An exposed phenylalanine marks the site on this target, an HTH marR-type domain-containing protein. It shares a helix with a tryptophan and an isoleucine, and a second patch offers serines, aliphatic side chains and arginines. The binder is a 78-residue minibinder that meets these surfaces mainly through its first two helices. Nothing here is measured: every structure and every effect is a prediction.

Target sequence: MTDRRLAISAWESLFRAQHEILREISGDFGEDELTQAEYDVLLTVVRGDDNSARLRDVTANMLISQPSVSRLVDRMVARDLISKCVDPLDGRGAIVRATERGAAAFRRLATVHGRSIAERMSVLSDDELAQLQQLTAKLRGA

Starting binder: MTEEEKRLLDFLLMLKEFAEELIEQIKNNEDYSDVLEDQLEFVKKNGRFIVDVFEEEFPDADESAKELIKEYKEFFYS

Modelled complex:
């Protein structure tokens, strides 16, 4: 059985690592058309059928509230990064679709962002990265 | 002050600095302020949790540590 203080220290260490890594790779977004939040919306959308996703699915993949996601989506529509329509299967829901401009901006930034992540994570060996994936999956699904 | 107390107090300092940075960004960026406000609430929630853990685990902490915890508590519960 793990010491309670050790468990809290491990949780703190995880939070610090995530915070520091995120700050370092956030620079990818300060020099591009997309904010981090806009990128995260497009990440879900471009993986969907016809470059589209339900608004509730976009919200499920983000760490912010549904009203905040909804307002972010409306701002992205105004910027011609996505389009939005009523979900034909749920009149209270919406379908979000990437525009050509949004999809292109996403792909360009995904290449840069992926390289930044790989470089930052290179402090760990391949075996250590695999262990990290296993440990974090355990924390999420245990 | 023990090493465990120092670790928690240093973590609270980092969370406070992060929260202060988010507050400044909210003042300067009205277009995305609601996204930033959600992030700020998440950081404050974690700060409150660590304050509560510190008070529960270290009721006999020295006076300087108790003064710092009082300051962090006022900040994160504000």
């Amino acid at each position: 059985m793990t010491d309670r203080r050790l468990a809290i220290s491990a949780w703190e260490s995880l939070f610090r690592a995530q915070h520091e890594i995120l700050r370092e790779i956030s620079g990818d977004f300060g020099e591009d058309e997309l904010t981090q939040a806009e990128y995260d919306v497009l990440l879900t959308v471009v993986r969907g059928d016809d470059n589209s996703a339900r608004l509730r699915d976009v919200t499920a993949n983000m760490l912010i509230s549904q009203p905040s996601v909804s307002r972010l989506v409306d701002r992205m529509v105004a910027r011609d990064l996505i389009s939005k329509c009523v979900d034909p299967l749920d009149g209270r829901g919406a379908i979000v679709r990437a525009t050509e401009r949004g999809a292109a901006a996403f792909r360009r930034l995904a290449t840069v962002h992926g390289r930044s992540i790989a470089e930052r994570m290179s402090v760990l060996s391949d075996d250590e990265l695999a262990q990290l994936q296993q440990l974090t999956a355990k924390l999420r699904g245990a | 002050m023990t090493e465990e107390e120092k670790r928690l107090l240093d973590f609270l300092l980092m969370l406070k600095e992060f929260a202060e940075e988010l507050i400044e960004q909210i003042k300067n960026n009205e277009d995305y302020s609601d996204v930033l406000e959600d992030q700020l609430e998440f950081v404050k929630k974690n700060g409150r949790f660590i304050v509560d853990v510190f008070e529960e685990e270290f009721p006999d902490a020295d006076e300087s540590a108790k003064e710092l915890i009082k300051e962090y508590k006022e900040f994160f519960y504000s």

Each step alters the template, meaning the best design so far. The first combines D10Y in helix 1, where the aspartate grazes target Arg16, with V53M in helix 2, where the valine rests on target Ile8. This variant is predicted to bind less tightly than the template. It has no reliable placement on the target, so contacts cannot tell us which substitution is responsible.

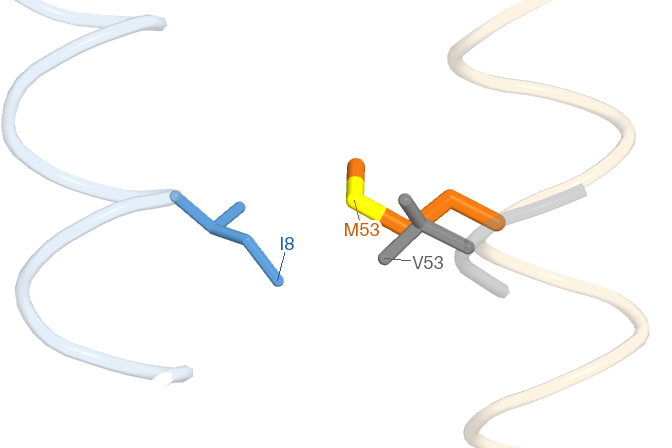
V53M beside target Ile8, with the old side chain in gray, the new one in orange and target residues in blue. Each close-up shows one of several predicted models, with close polar atoms joined by dashes; the text counts only contacts that most of the models share.

Next come L15M and E57K. The binder's Leu15 lies against target Phe15, and its Glu57 forms salt bridges with target Arg4 and Arg5. The pair leaves a weaker predicted binder. Its position is uncertain, though a lysine facing two arginines would plausibly be repelled.

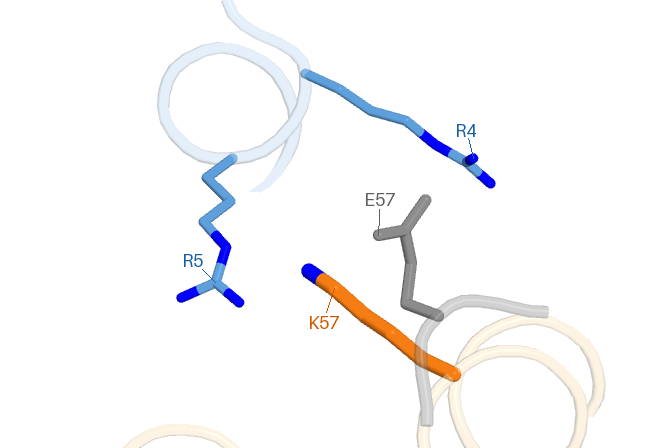
E57K with target Arg4 and Arg5.

Y32R replaces a loop tyrosine that touches target Thr35, Leu72 and Arg75 and hydrogen-bonds to target Glu38. Our model suggests that recognition is essentially unaffected. The arginine keeps only the Thr35 contact and sits near the like charge of target Arg79, so the tyrosine's other interactions seem dispensable.

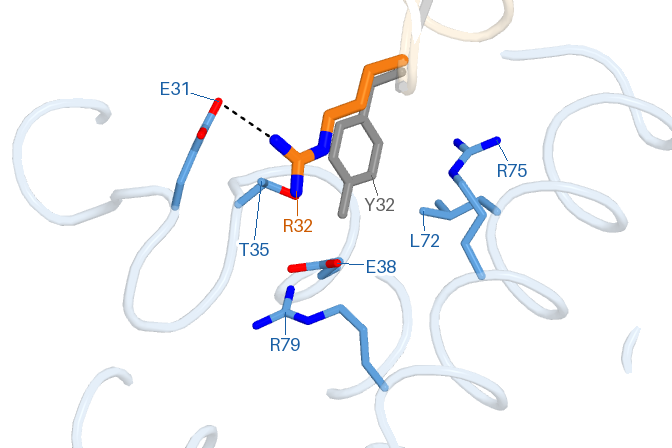
Y32R among target Thr35, Glu38, Leu72, Arg75 and Arg79.

R7M and F11A both alter helix 1. Arg7 only brushes the target, whereas Phe11 nestles among target Trp11, Glu12, Phe15 and Arg16. According to the prediction, this variant binds worse than the template. No dependable complex emerges, but I suspect the missing ring, since alanine covers so little surface.

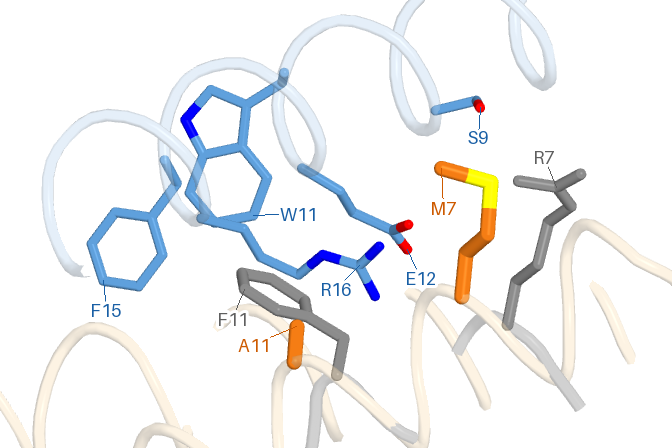
F11A and R7M opposite target Ser9, Trp11, Glu12, Phe15 and Arg16.

In helix 2, F42Y changes a ring that leans on target Phe15, and E57D shortens the acid paired with target Arg4 and Arg5. Engineered into the template, they tighten predicted binding, and both are kept. Tyr42 stays on Phe15, while Asp57 retains both salt bridges and adds a backbone hydrogen bond to Arg5. That bond may help, although neither substitution is tested alone.

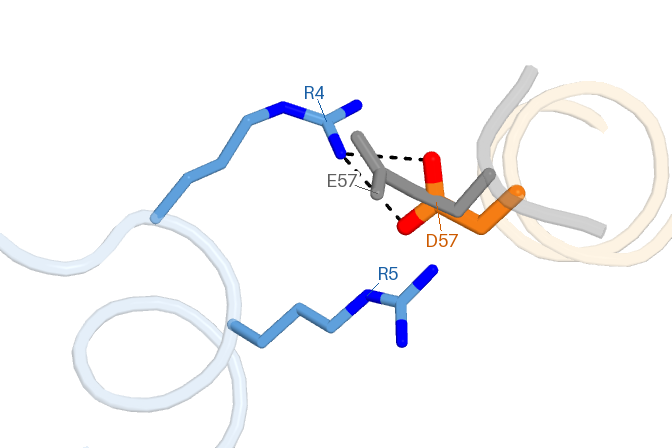
E57D with target Arg4 and Arg5.

F11P removes the ring lying on target Trp11, Glu12 and Phe15, and F58L alters a loop residue touching target Arg5. The variant is expected to bind far less tightly than the template. It cannot be placed with confidence, but proline probably both sacrifices aromatic packing and distorts helix 1.

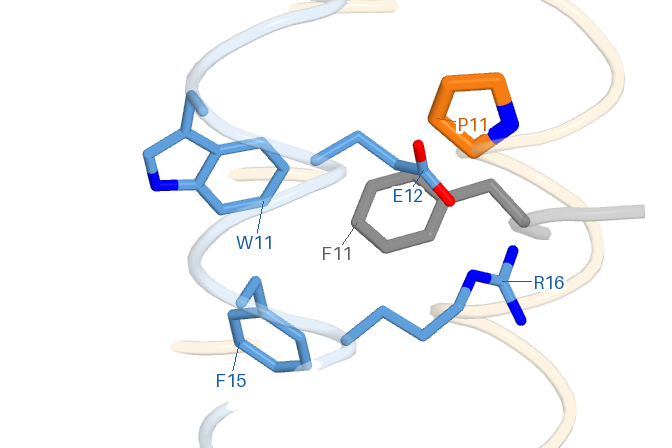
F11P facing target Trp11, Glu12, Phe15 and Arg16.

Near the start of helix 1, E4W replaces a glutamate salt-bridged to target Arg5. This makes for a stronger predicted binder, which becomes the template. Trp4 lies across target Arg5 and Ile8. Covering that surface apparently outweighs the loss of the salt bridges to Arg5 from both Glu4 and, in this model, the binder's Asp57.

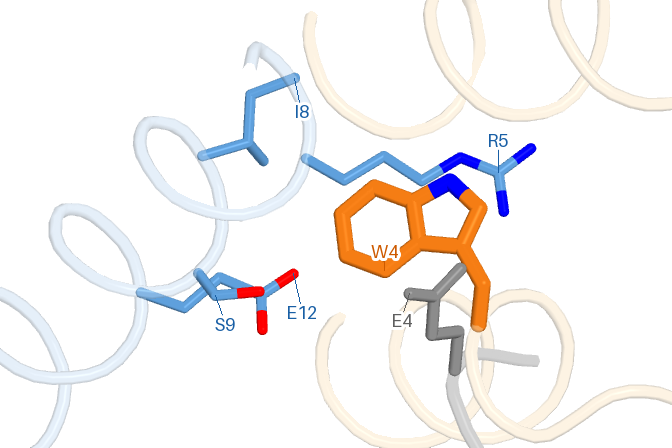
E4W near target Arg5, Ile8, Ser9 and Glu12.

V35I enlarges a helix 2 valine seated against target Ile64 and Leu72. Our model suggests that it enhances recognition, and it is carried forward. Isoleucine has the same partners, so its extra carbon probably fills the hydrophobic space more snugly.

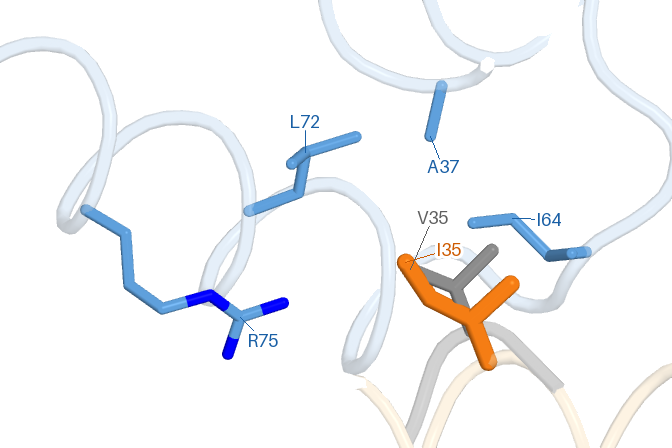
V35I among target Ala37, Ile64, Leu72 and Arg75.

The binder's Arg7 by now hydrogen-bonds to target Ser9 and pairs with target Glu12, and the next step is R7N. By prediction, the variant binds much like the template, which stays as it is. Asparagine scarcely reaches Glu12, while the binder's Phe11 gains contact with target Trp11 and Arg16. Either that compensates, or the arginine's interactions are worth little.

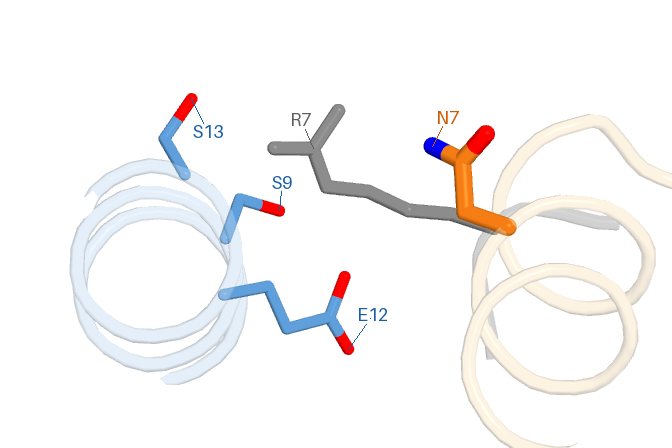
R7N beside target Ser9, Glu12 and Ser13.

W4E restores glutamate where tryptophan covers target Arg5 and Ile8. Put into the template, it loosens modelled binding. The glutamate hardly meets Arg5 and leaves Ile8 alone, supporting the idea that the indole's broad surface is what counts.

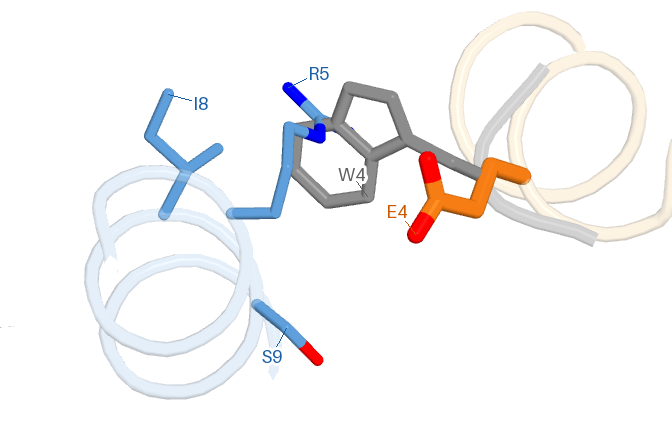
W4E near target Arg5, Ile8 and Ser9.

R7E reverses the charge facing target Ser9 and Glu12, while N46H replaces a helix 2 asparagine that hydrogen-bonds to target Trp11 and touches target Phe15. The variant is computed to bind about as tightly as the template and is not adopted. Glu7 keeps the Ser9 bond despite the nearby acid, and His46 lies against both target rings. Added packing around Trp11 may offset the repulsion.

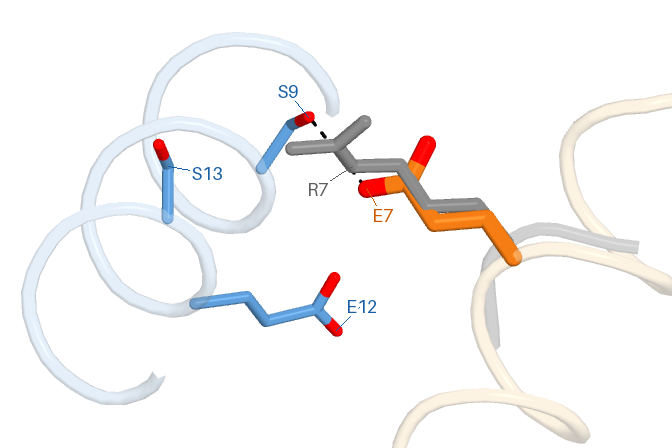
R7E beside target Ser9, Glu12 and Ser13.

I35L reshapes the side chain on target Ile64 and Leu72. With it comes D38K, at a helix 2 aspartate that hydrogen-bonds to target Ser65, including its backbone, and Ser68. Together they leave a much weaker predicted binder, with no trustworthy bound arrangement. Lysine's amine cannot accept hydrogen bonds as a carboxylate does, which seems the likelier cause, though leucine may also fit poorly.

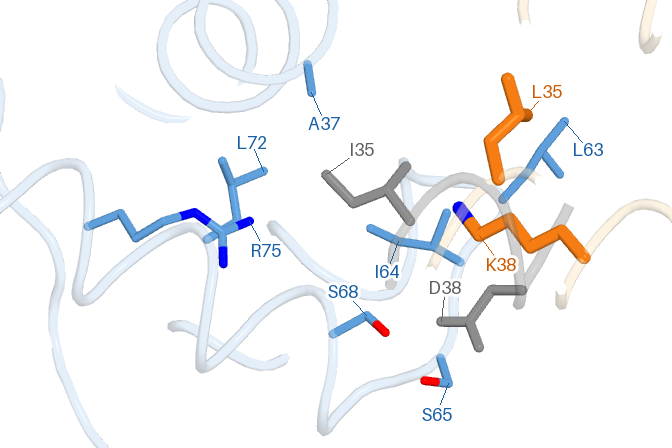
D38K and I35L, laid onto the earlier design's pose, with target Ile64, Ser65, Ser68 and Leu72.

R7K changes the partner of target Ser9 and Glu12, and L15F enlarges the leucine resting on target Phe15. Our model suggests that the pair hinders recognition. Lys7 merely skims Ser9, and the binder's new phenylalanine meets target Glu12 and Phe15. Since position 7 tolerates asparagine, I suspect the bulkier ring, but the contacts do not settle it.

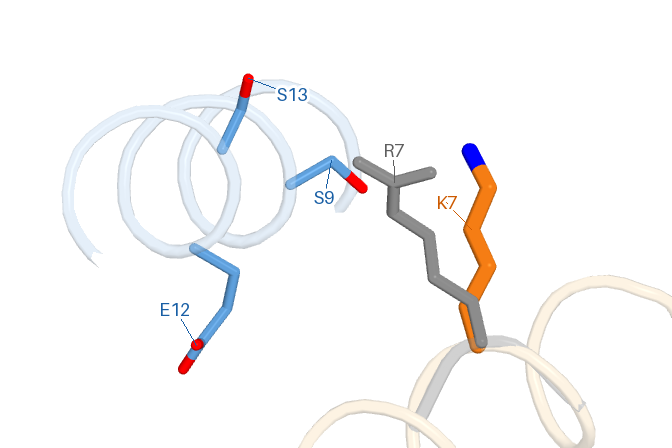
R7K beside target Ser9, Glu12 and Ser13.

D34W replaces a helix 2 aspartate that forms salt bridges with target Arg71 and Arg75. According to the prediction, the variant binds better than the template, and takes its place. Trp34 spreads over target Ser68, Arg71, Leu72 and Arg75 and hydrogen-bonds to the Ser68 backbone, while the binder's Asp31 picks up Arg75. As at position 4, an indole seems to suit arginines with a hydrophobic neighbour better than an acid does.

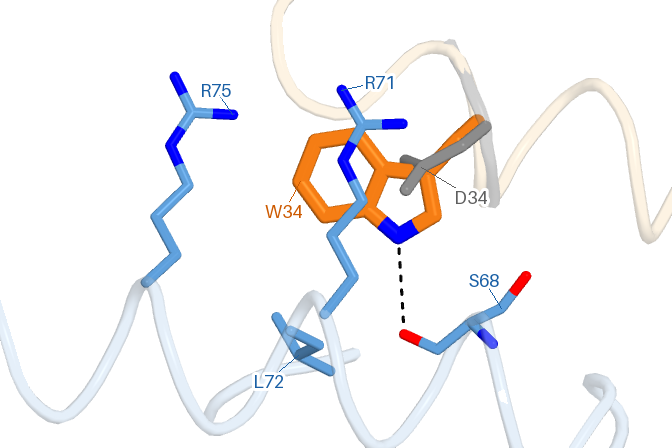
D34W with target Ser68, Arg71, Leu72 and Arg75.

R7S shortens the residue paired with target Glu12, and D38R replaces the acid holding target Ser65 and Ser68. Built into the template, they greatly loosen predicted binding. Ser7 hydrogen-bonds to Glu12, but Arg38 finds no lasting partner. Given the tolerance at position 7, the lost bonds to the two target serines are the probable cause.

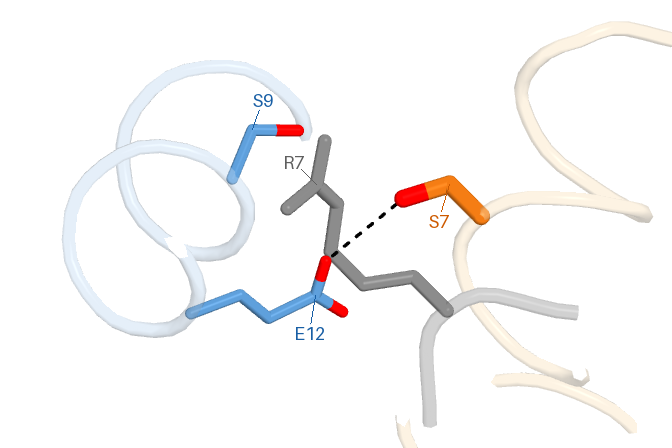
R7S beside target Ser9 and Glu12.

D31F and E56Q replace a loop acid paired with target Arg75 and a helix 2 acid paired with target Arg4. This variant is predicted to bind far less tightly than the template. Its docking is unresolved. Losing charge attraction at both ends of the interface could explain the result, but the two effects cannot be separated.

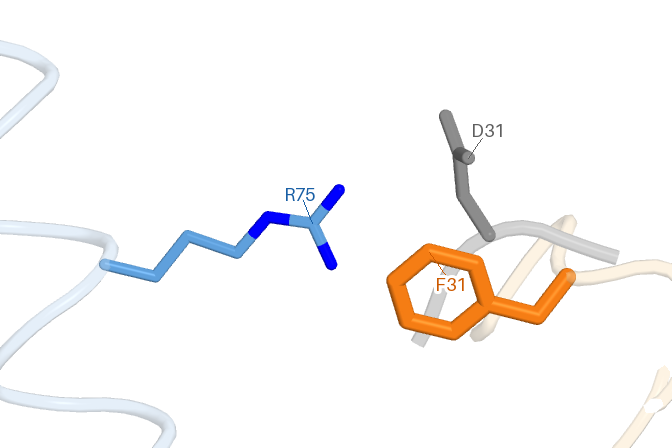
D31F, laid onto the earlier design's pose, near target Arg75.

Y32E changes the tyrosine touching target Thr35, Glu38, Leu72 and Arg75, and Q39K changes a helix 2 glutamine that just reaches target Ile64. Our model suggests that they enhance recognition, and both enter the template. Glu32 hydrogen-bonds to Thr35 and forms a salt bridge with Arg75, despite the like charge of target Glu38, while Lys39 remains peripheral. The contacts point toward the glutamate, but no variant isolates it.

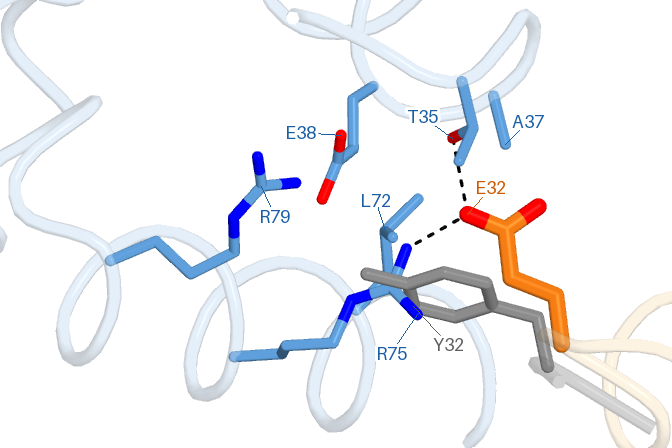
Y32E among target Thr35, Glu38, Leu72, Arg75 and Arg79.

F11D puts an acid in place of the ring lying on target Glu12 and Phe15. The prediction has it binding far worse than the template. Asp11 gains a salt bridge to target Arg16, but abandons Phe15 and sits against the negative Glu12. This single substitution is the clearest sign that the position needs a large nonpolar side chain, consistent with the alanine and proline variants.

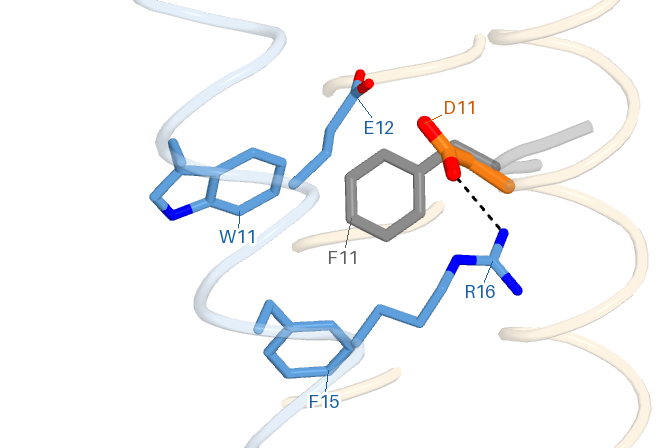
F11D facing target Trp11, Glu12, Phe15 and Arg16.

The best design overall carries E4W, Y32E, D34W, V35I, Q39K, F42Y and E57D. It is predicted to bind far better than the starting binder, with a confidently modelled interface.

Final sequence: MTEWEKRLLDFLLMLKEFAEELIEQIKNNEDESWILEDKLEYVKKNGRFIVDVFEEDFPDADESAKELIKEYKEFFYS

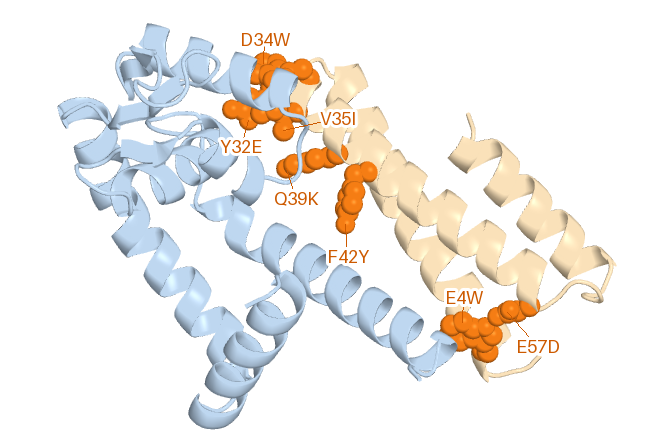
The whole final complex, with the target in pale blue, the binder in pale orange and side chains that differ from the start as orange spheres.

The predictions favor a binder that surrounds target Phe15 with hydrophobic surface, above all from Phe11, accompanied by Met14, Leu15, Phe18 and Tyr42. At the second patch they favor isoleucine at binder position 35 and aspartate at 38, the latter accepting hydrogen bonds from target Ser65 and Ser68. The target's arginines appear to want both cover and countercharge: tryptophans at binder positions 4 and 34, with acids at 31, 32, 56 and 57, though the evidence for these acids comes from paired substitutions. Binder position 7 is comparatively forgiving. The models argue against a small or charged residue, or proline, at 11 and, less directly, against a positive charge at 38 or 57, extra bulk at 15, and removing the acids at 31 and 56 together.